# Design review of a nanobody against an Actinomycetes thioredoxin family protein

The starting design is a 115-residue nanobody set against a strand, a short helix and nearby loops of a thioredoxin family protein from Actinomycetes. All structures and binding effects here come from computation, not experiment. Numbering is sequential along each chain rather than by an antibody scheme.

Target: MVQVLVLYFASCPNWPEAGRRVRHALDQVGHPETAVTFVPVETDAEAAALGLRGSPTITVDGEDLFPAVLPPAGLSCRIYPTTSGPAGVPDLPDLIAALRERARR

Starting design: EVQLVESGGGLVQTGDSLRLSCAASGSTIDSNITAWFRQAPGKQRELVARVTPSGRINYADFAKVRFTISRDTAKQTVYLQMSSLRPEDTAVYYCAVFDGGKLYWGQGTQVTVSS

Modelled complex:
């Protein structure tokens, strides 16, 4: 069973939009049954233990969905490089592609 | 294999108290973040309370006054003491352990609060 987590720090504003896009991407790739679990992270110690590498962090089965751009663990607001420029959440096409690539493994 | 078994749920009235228990095996609660989540019908599963290995506790805003998470590391058991229960607390309550980058869940225990 695939586990999808959105790890977030509440002071960074992008986690609700990240969750919506991840839900949308999962539906488009044919996994409406896969839940998106939101995990709040409050301290640097928790960030290290839970694997928050800037908020939001999206993991699939415990692995960061975007490993090529991993910032250090921490309570920072994460920046994703996208084809439309730096953004606080991945674009929907990038999420779909990443989820499809993950499923082929 | 990590196994979590919740118990203590049931049907209660508004204003009542319940204590939920979660027996853990295959992962130690003193080495991993442990938590209670809940899921009401048609809603997302949401954090209720969490405790770190060092004993630092975190509560959701709705739980901060009325709920208390605790643990007994000798028994490998995590508790959620719920008081002043309200109909909106009706949900399946899940114990969770965060180990190796994954959340492990129990089967859940139903809490139903009637008005």

The binder's framework residues Q44, L47 and W105 rest on the target's strand at F38, P40 and T37. Binder I33 (CDR1) and F98 (CDR3) meet the target's helix at L50. CDR2 faces target P40, E42, T43 and E46, while CDR3 also reaches target Q3, L5 and D61. Each variant edits the incumbent, the best binder so far.

Variant 1. N58H changes a CDR2 asparagine that packs on target E42. The variant is predicted to bind more tightly than the start and becomes the incumbent. Histidine keeps the packing and adds a hydrogen bond to E42, probably because its ring offers a donor within reach of the acid.

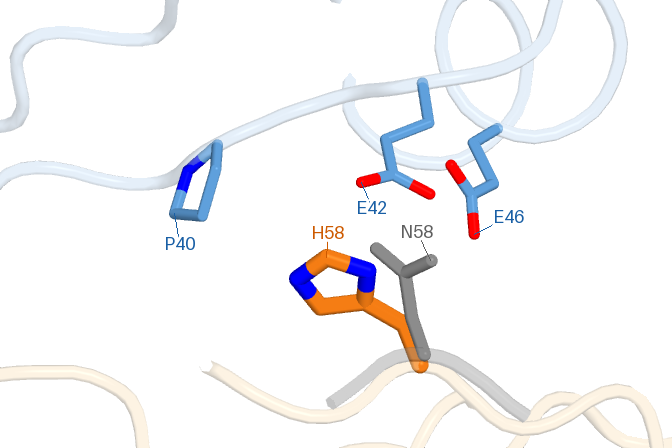
N58H near target P40, E42 and E46, with the old side chain gray, the new one orange and target residues blue. In every panel, a dashed line is a polar contact in that particular model; the discussion ignores those that don't recur across predictions.

Variant 2. G101Y/L103I edits CDR3, where G101 grazes target G62 and L103 packs on target L5 and hydrogen-bonds through its backbone to Q3. With both applied, predicted binding is sharply reduced, and the incumbent stays. No reliable pose emerges, so neither edit can be singled out.

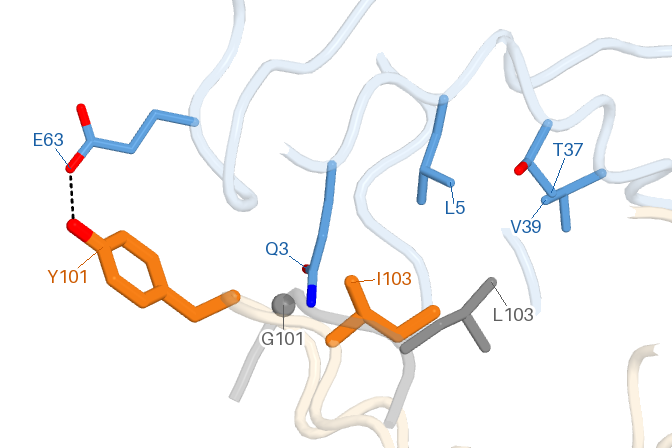
G101Y/L103I with target Q3, L5, T37, V39 and E63.

Variant 3. F98Y adds a hydroxyl to the CDR3 ring lying on target L50. The modelled interaction persists at about the same strength, and the edit is not kept. Y98 gains a hydrogen bond to the L50 backbone while binder H58 loses its bond to target E42, so the two may cancel.

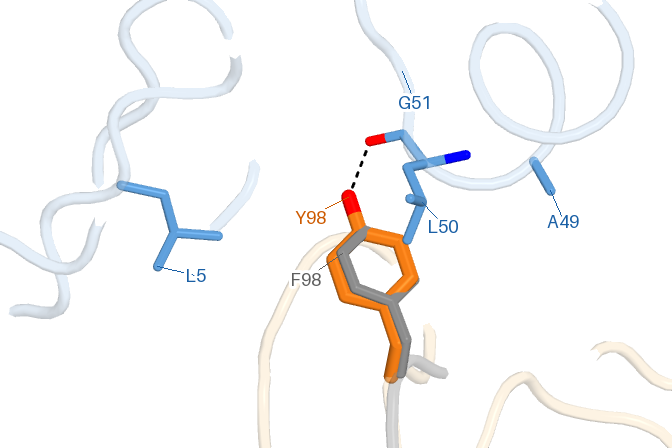
F98Y with target L5, A49, L50 and G51.

Variant 4. R50K/G101A replaces the CDR2 arginine that forms a salt bridge with target E46 and a hydrogen bond to the P40 backbone, along with the glycine beside target G62. The pair makes a far poorer predicted binder and is dropped. Its placement is uncertain. Lysine keeps the charge but may not reproduce arginine's geometry, though the alanine could also be responsible.

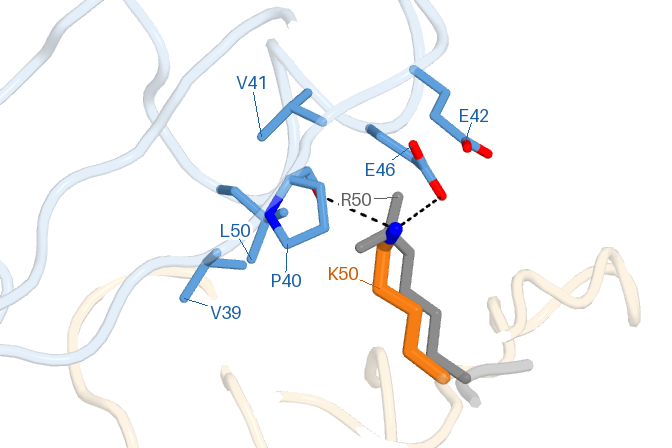
R50K with target P40, E42, E46 and L50.

Variant 5. R50E alone reverses the charge that pairs with target E46. It is computed to be much weaker than the incumbent, which stays. No dependable pose remains, plausibly because an acid now faces an acid where the salt bridge was.

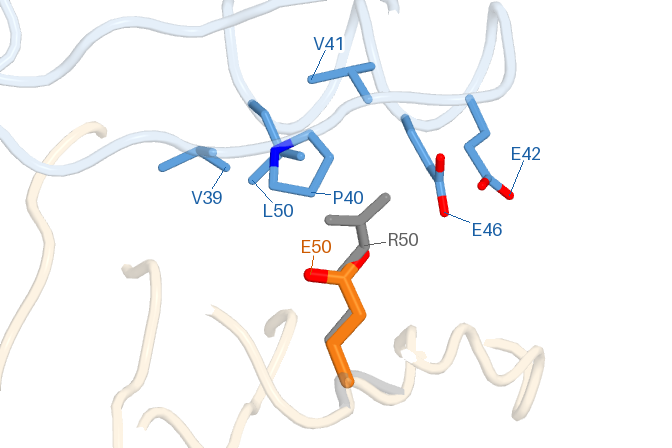
R50E laid onto the earlier design's pose, with target P40, E42 and E46.

Variant 6. G101S/L103E puts polar side chains in place of the glycine near target G62 and the leucine on target L5. Binding is expected to be far looser, and the pair is discarded. The model cannot settle on a pose. A charge against the nonpolar L5 may be costly, but the edits are not separated.

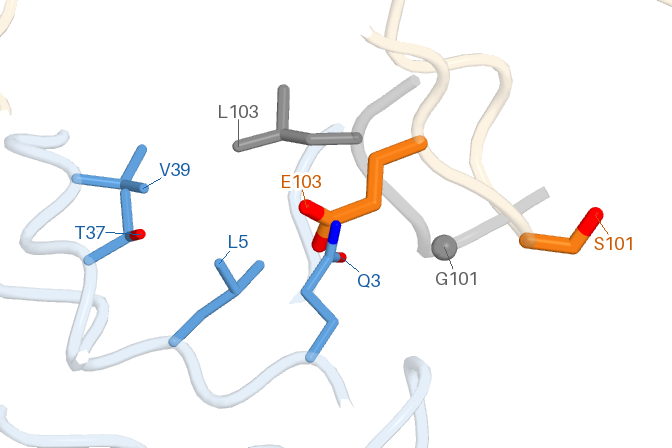
G101S/L103E laid onto the earlier design's pose, with target Q3, L5, T37 and V39.

Variant 7. L103P alters the same leucine, which touches target L5 and bonds to Q3. Predicted binding is roughly maintained, so leucine stays. Proline, which has no backbone NH, loses the hydrogen bond but packs on both residues. Binder W105 now bonds to Q3 and binder F98 reaches L5, which may compensate.

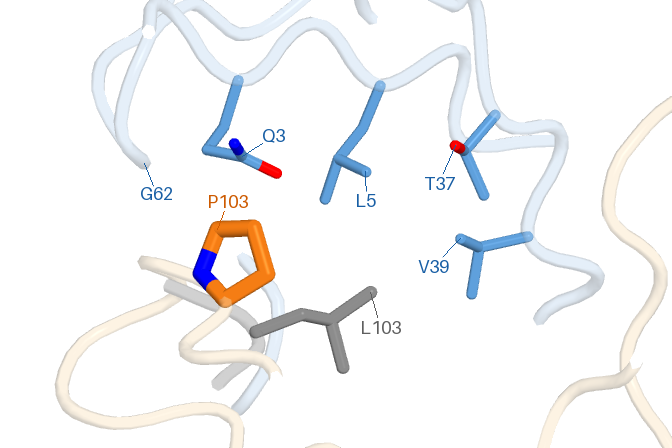
L103P with target Q3, L5, T37, V39 and G62.

Variant 8. G100S/G101Y replaces two CDR3 glycines, the first without a steady contact and the second skimming target G62. The modelled interaction strengthens, and both edits carry forward. Y101 spreads over target A49, L50, G51 and G62, while S100 only brushes G62. A flat ring plausibly suits this surface of mostly small residues, though serine may contribute by shaping the loop.

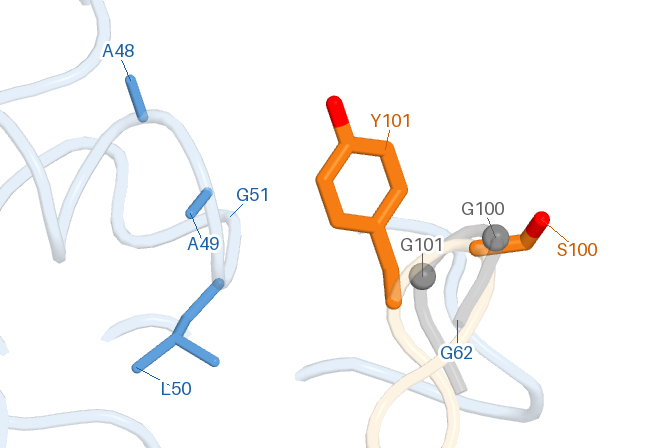
G100S/G101Y with target A48, A49, L50, G51 and G62.

Variant 9. R56L/L103T removes a CDR2 arginine, which in the incumbent forms a salt bridge with target E46, and the leucine whose backbone bonds to target Q3. The result is a much poorer predicted binder and is set aside. Without a trustworthy pose, contacts cannot show which edit matters.

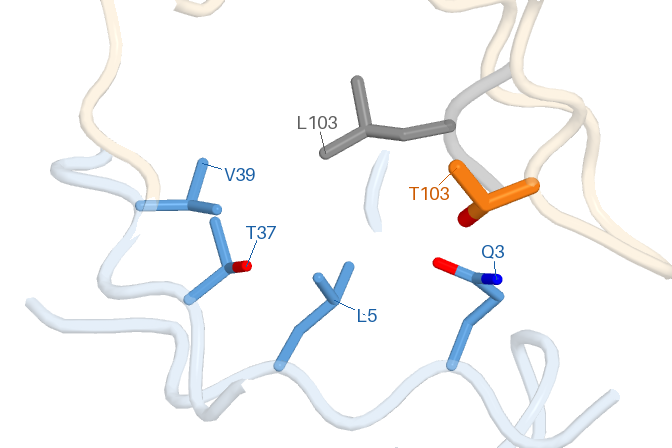
L103T with target Q3, L5, T37 and V39.

Variant 10. R50E/R56Y replaces both arginines paired with target E46, including the one bonded to the P40 backbone. It is predicted to be far weaker, and the incumbent stands. No clear pose forms. R50E did this alone in variant 5, so little is learned about the tyrosine.

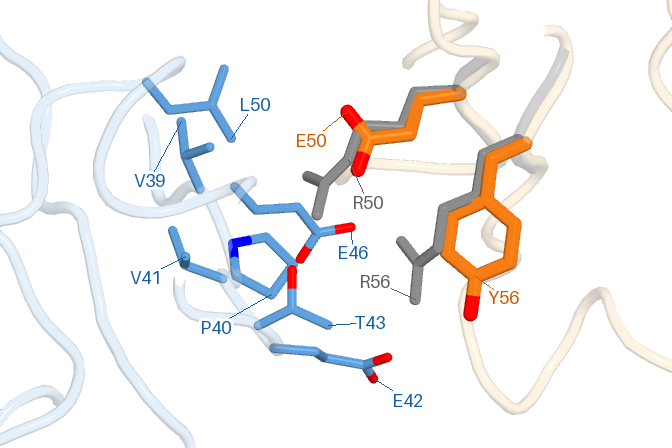
R50E/R56Y laid onto the earlier design's pose, with target P40, E42, T43 and E46.

Variant 11. R56Q/L103I changes the arginine bridging to target E46 and the leucine bonded to target Q3. Binding is computed to be tighter, and this becomes the incumbent. Q56 only grazes target T43, so this salt bridge appears dispensable. I103 keeps the backbone bond and adds packing on target L5, a plausible source of the gain. Y101 and I103 fared badly together in variant 2, with G100 and R56 present; the contacts do not explain the difference.

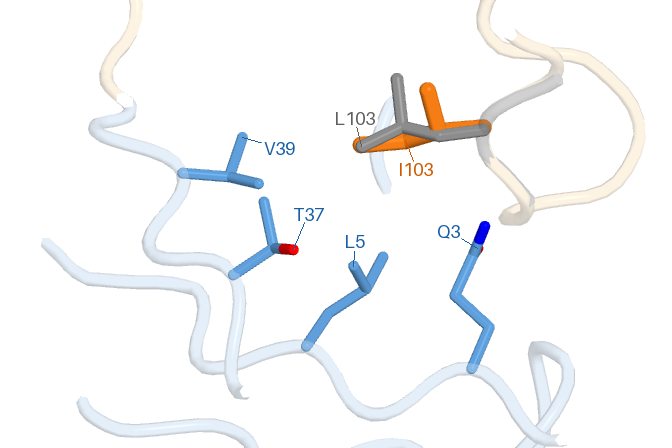
L103I with target Q3, L5, T37 and V39.

Variant 12. Y101W enlarges the ring covering target A49, L50, G51 and G62. Predicted binding is greatly reduced, and tyrosine stays. Tryptophan hydrogen-bonds to the backbones of A48 and A49 and still packs on L50 and G51, while binder I103 gains contact with target Q3. However, packing on A49 and G62 is lost, suggesting that the ring's fit matters more than extra bonds.

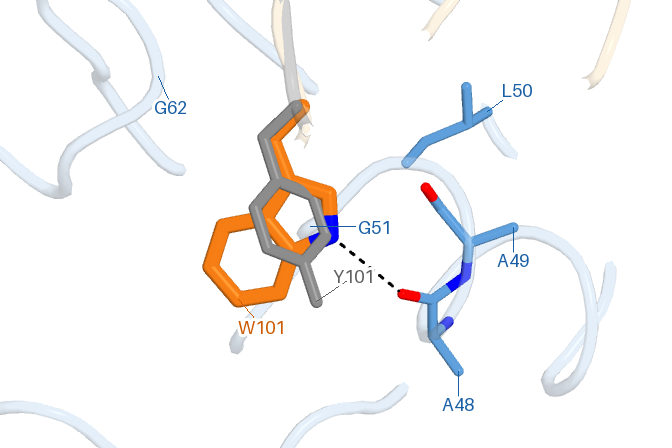
Y101W with target A48, A49, L50, G51 and G62.

Variant 13. H58E/Y101G replaces the histidine bonded to target E42 and removes the ring over target A49, L50, G51 and G62. The modelled interaction weakens severely, and neither edit is kept. The pose is unresolved. Repulsion from E42 and lost ring packing are both plausible causes.

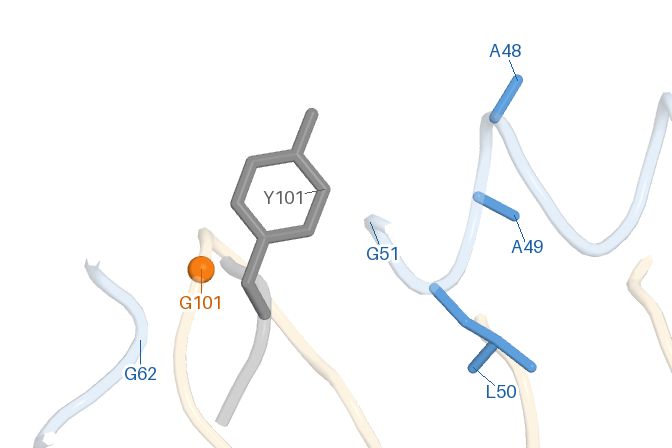
Y101G laid onto the earlier design's pose, with target A49, L50, G51 and G62.

Variant 14. F98Y returns, with the phenylalanine now packing on target V39 and L50. It makes a better predicted binder and is adopted. Y98 keeps both contacts and shows no hydrogen bond to the target. Binder I33 shifts from target L50 to A45 and E46, and binder R50 gives up its bond to the P40 backbone while gaining packing on E46. The benefit may come from this reseating on the helix, which was not seen in variant 3.

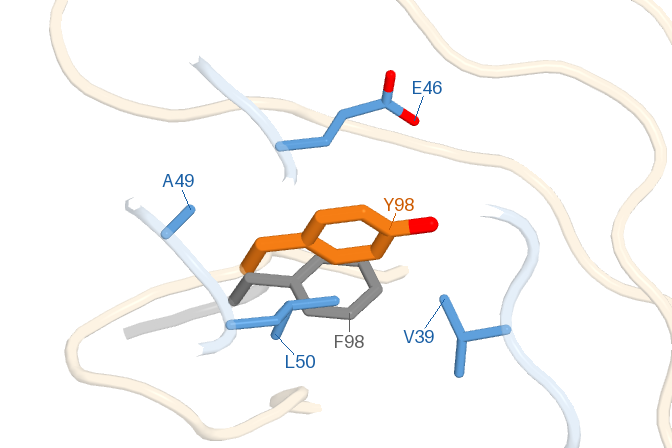
F98Y with target V39, E46, A49 and L50.

Variant 15. I33Q/Y101V changes the CDR1 isoleucine on target A45 and E46, and the tyrosine that covers target L50, G51 and G62 and now bonds backbone to backbone with A49. Predicted binding is far weaker, so the incumbent holds. No firm pose results. Either a polar residue on the helix or the missing ring could account for it.

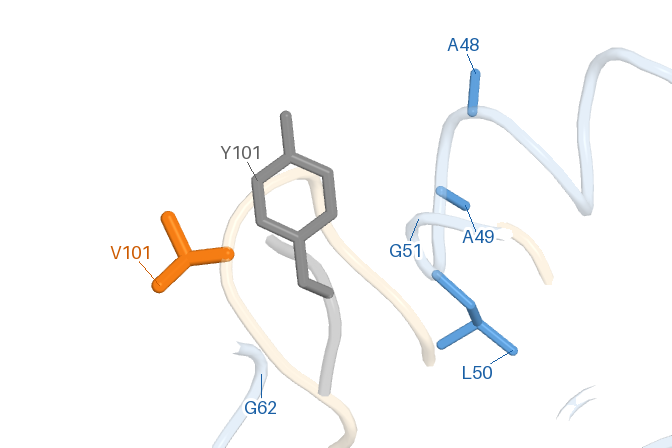
Y101V laid onto the earlier design's pose, with target A49, L50, G51 and G62.

Variant 16. S100H enlarges a CDR3 residue that only skims target A49. Binding is expected to be on par with the incumbent, and serine stays. Histidine touches A49 just as lightly, so this side chain probably adds little directly.

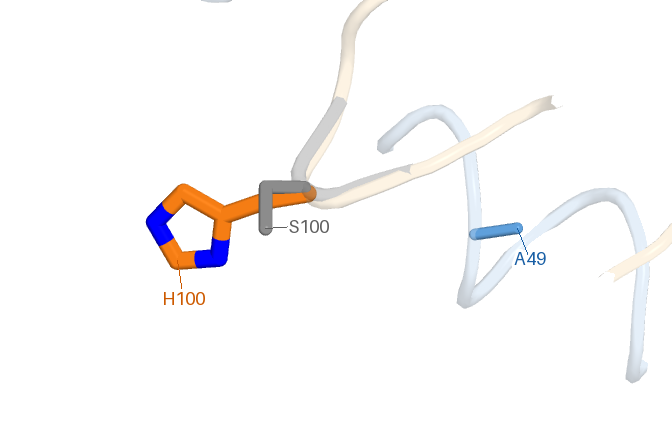
S100H beside target A49.

Variant 17. I103L restores leucine where isoleucine packs on target L5 and V39 and bonds through its backbone to Q3. Predicted binding is reduced, and isoleucine stays. Leucine keeps the bond but loses both packing contacts, and binder I33 and R50 revert to their contacts from before variant 14. This isolated edit suggests that isoleucine's shape fits these strands better and helps hold the binder's seating.

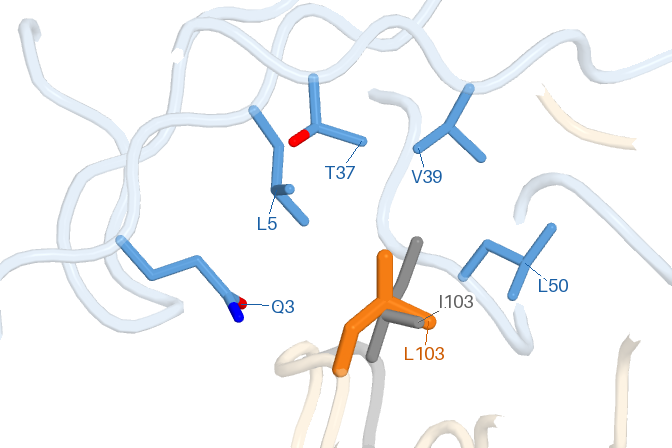
I103L with target Q3, L5, T37, V39 and L50.

The best design is variant 14, carrying R56Q/N58H/F98Y/G100S/G101Y/L103I. It is predicted to bind far better than the start, with a confidently modelled interface.

Final design: EVQLVESGGGLVQTGDSLRLSCAASGSTIDSNITAWFRQAPGKQRELVARVTPSGQIHYADFAKVRFTISRDTAKQTVYLQMSSLRPEDTAVYYCAVYDSYKIYWGQGTQVTVSS

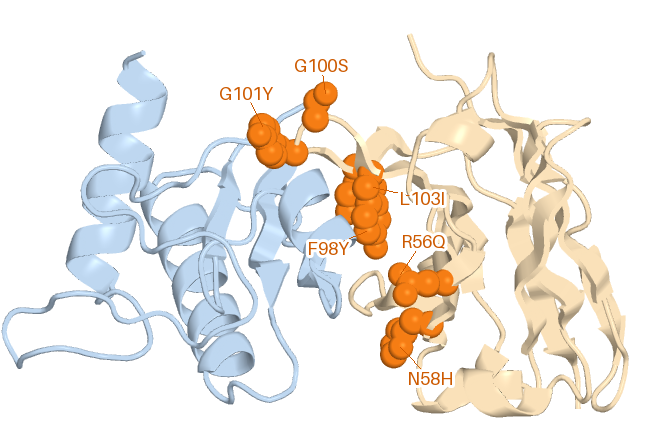
The final complex, with the target pale blue, the binder pale orange and side chains that differ from the start as orange spheres.

Against this target, the predictions favor a salt bridge supported by close packing. Keep binder R50 opposite target E46, with H58 against target E42. In CDR3, they favor tyrosine at 98 on target V39 and L50, tyrosine at 101 over target L50, G51 and G62, and isoleucine at 103 on target L5 and V39 with its backbone bonded to Q3. Binder I33, Q44, L47, K102 and W105 complete the interface, though none is tested alone. Binder position 100 accepts serine or histidine, and 56 need not be charged.

The predictions argue against an acid at binder position 50 and tryptophan at 101. Acids at 58 or 103 and small residues at 101 are also suspect, but those edits come only in pairs. Extra hydrogen bonds do not reliably improve predicted binding, and an edit is worth retesting once the surrounding interface changes.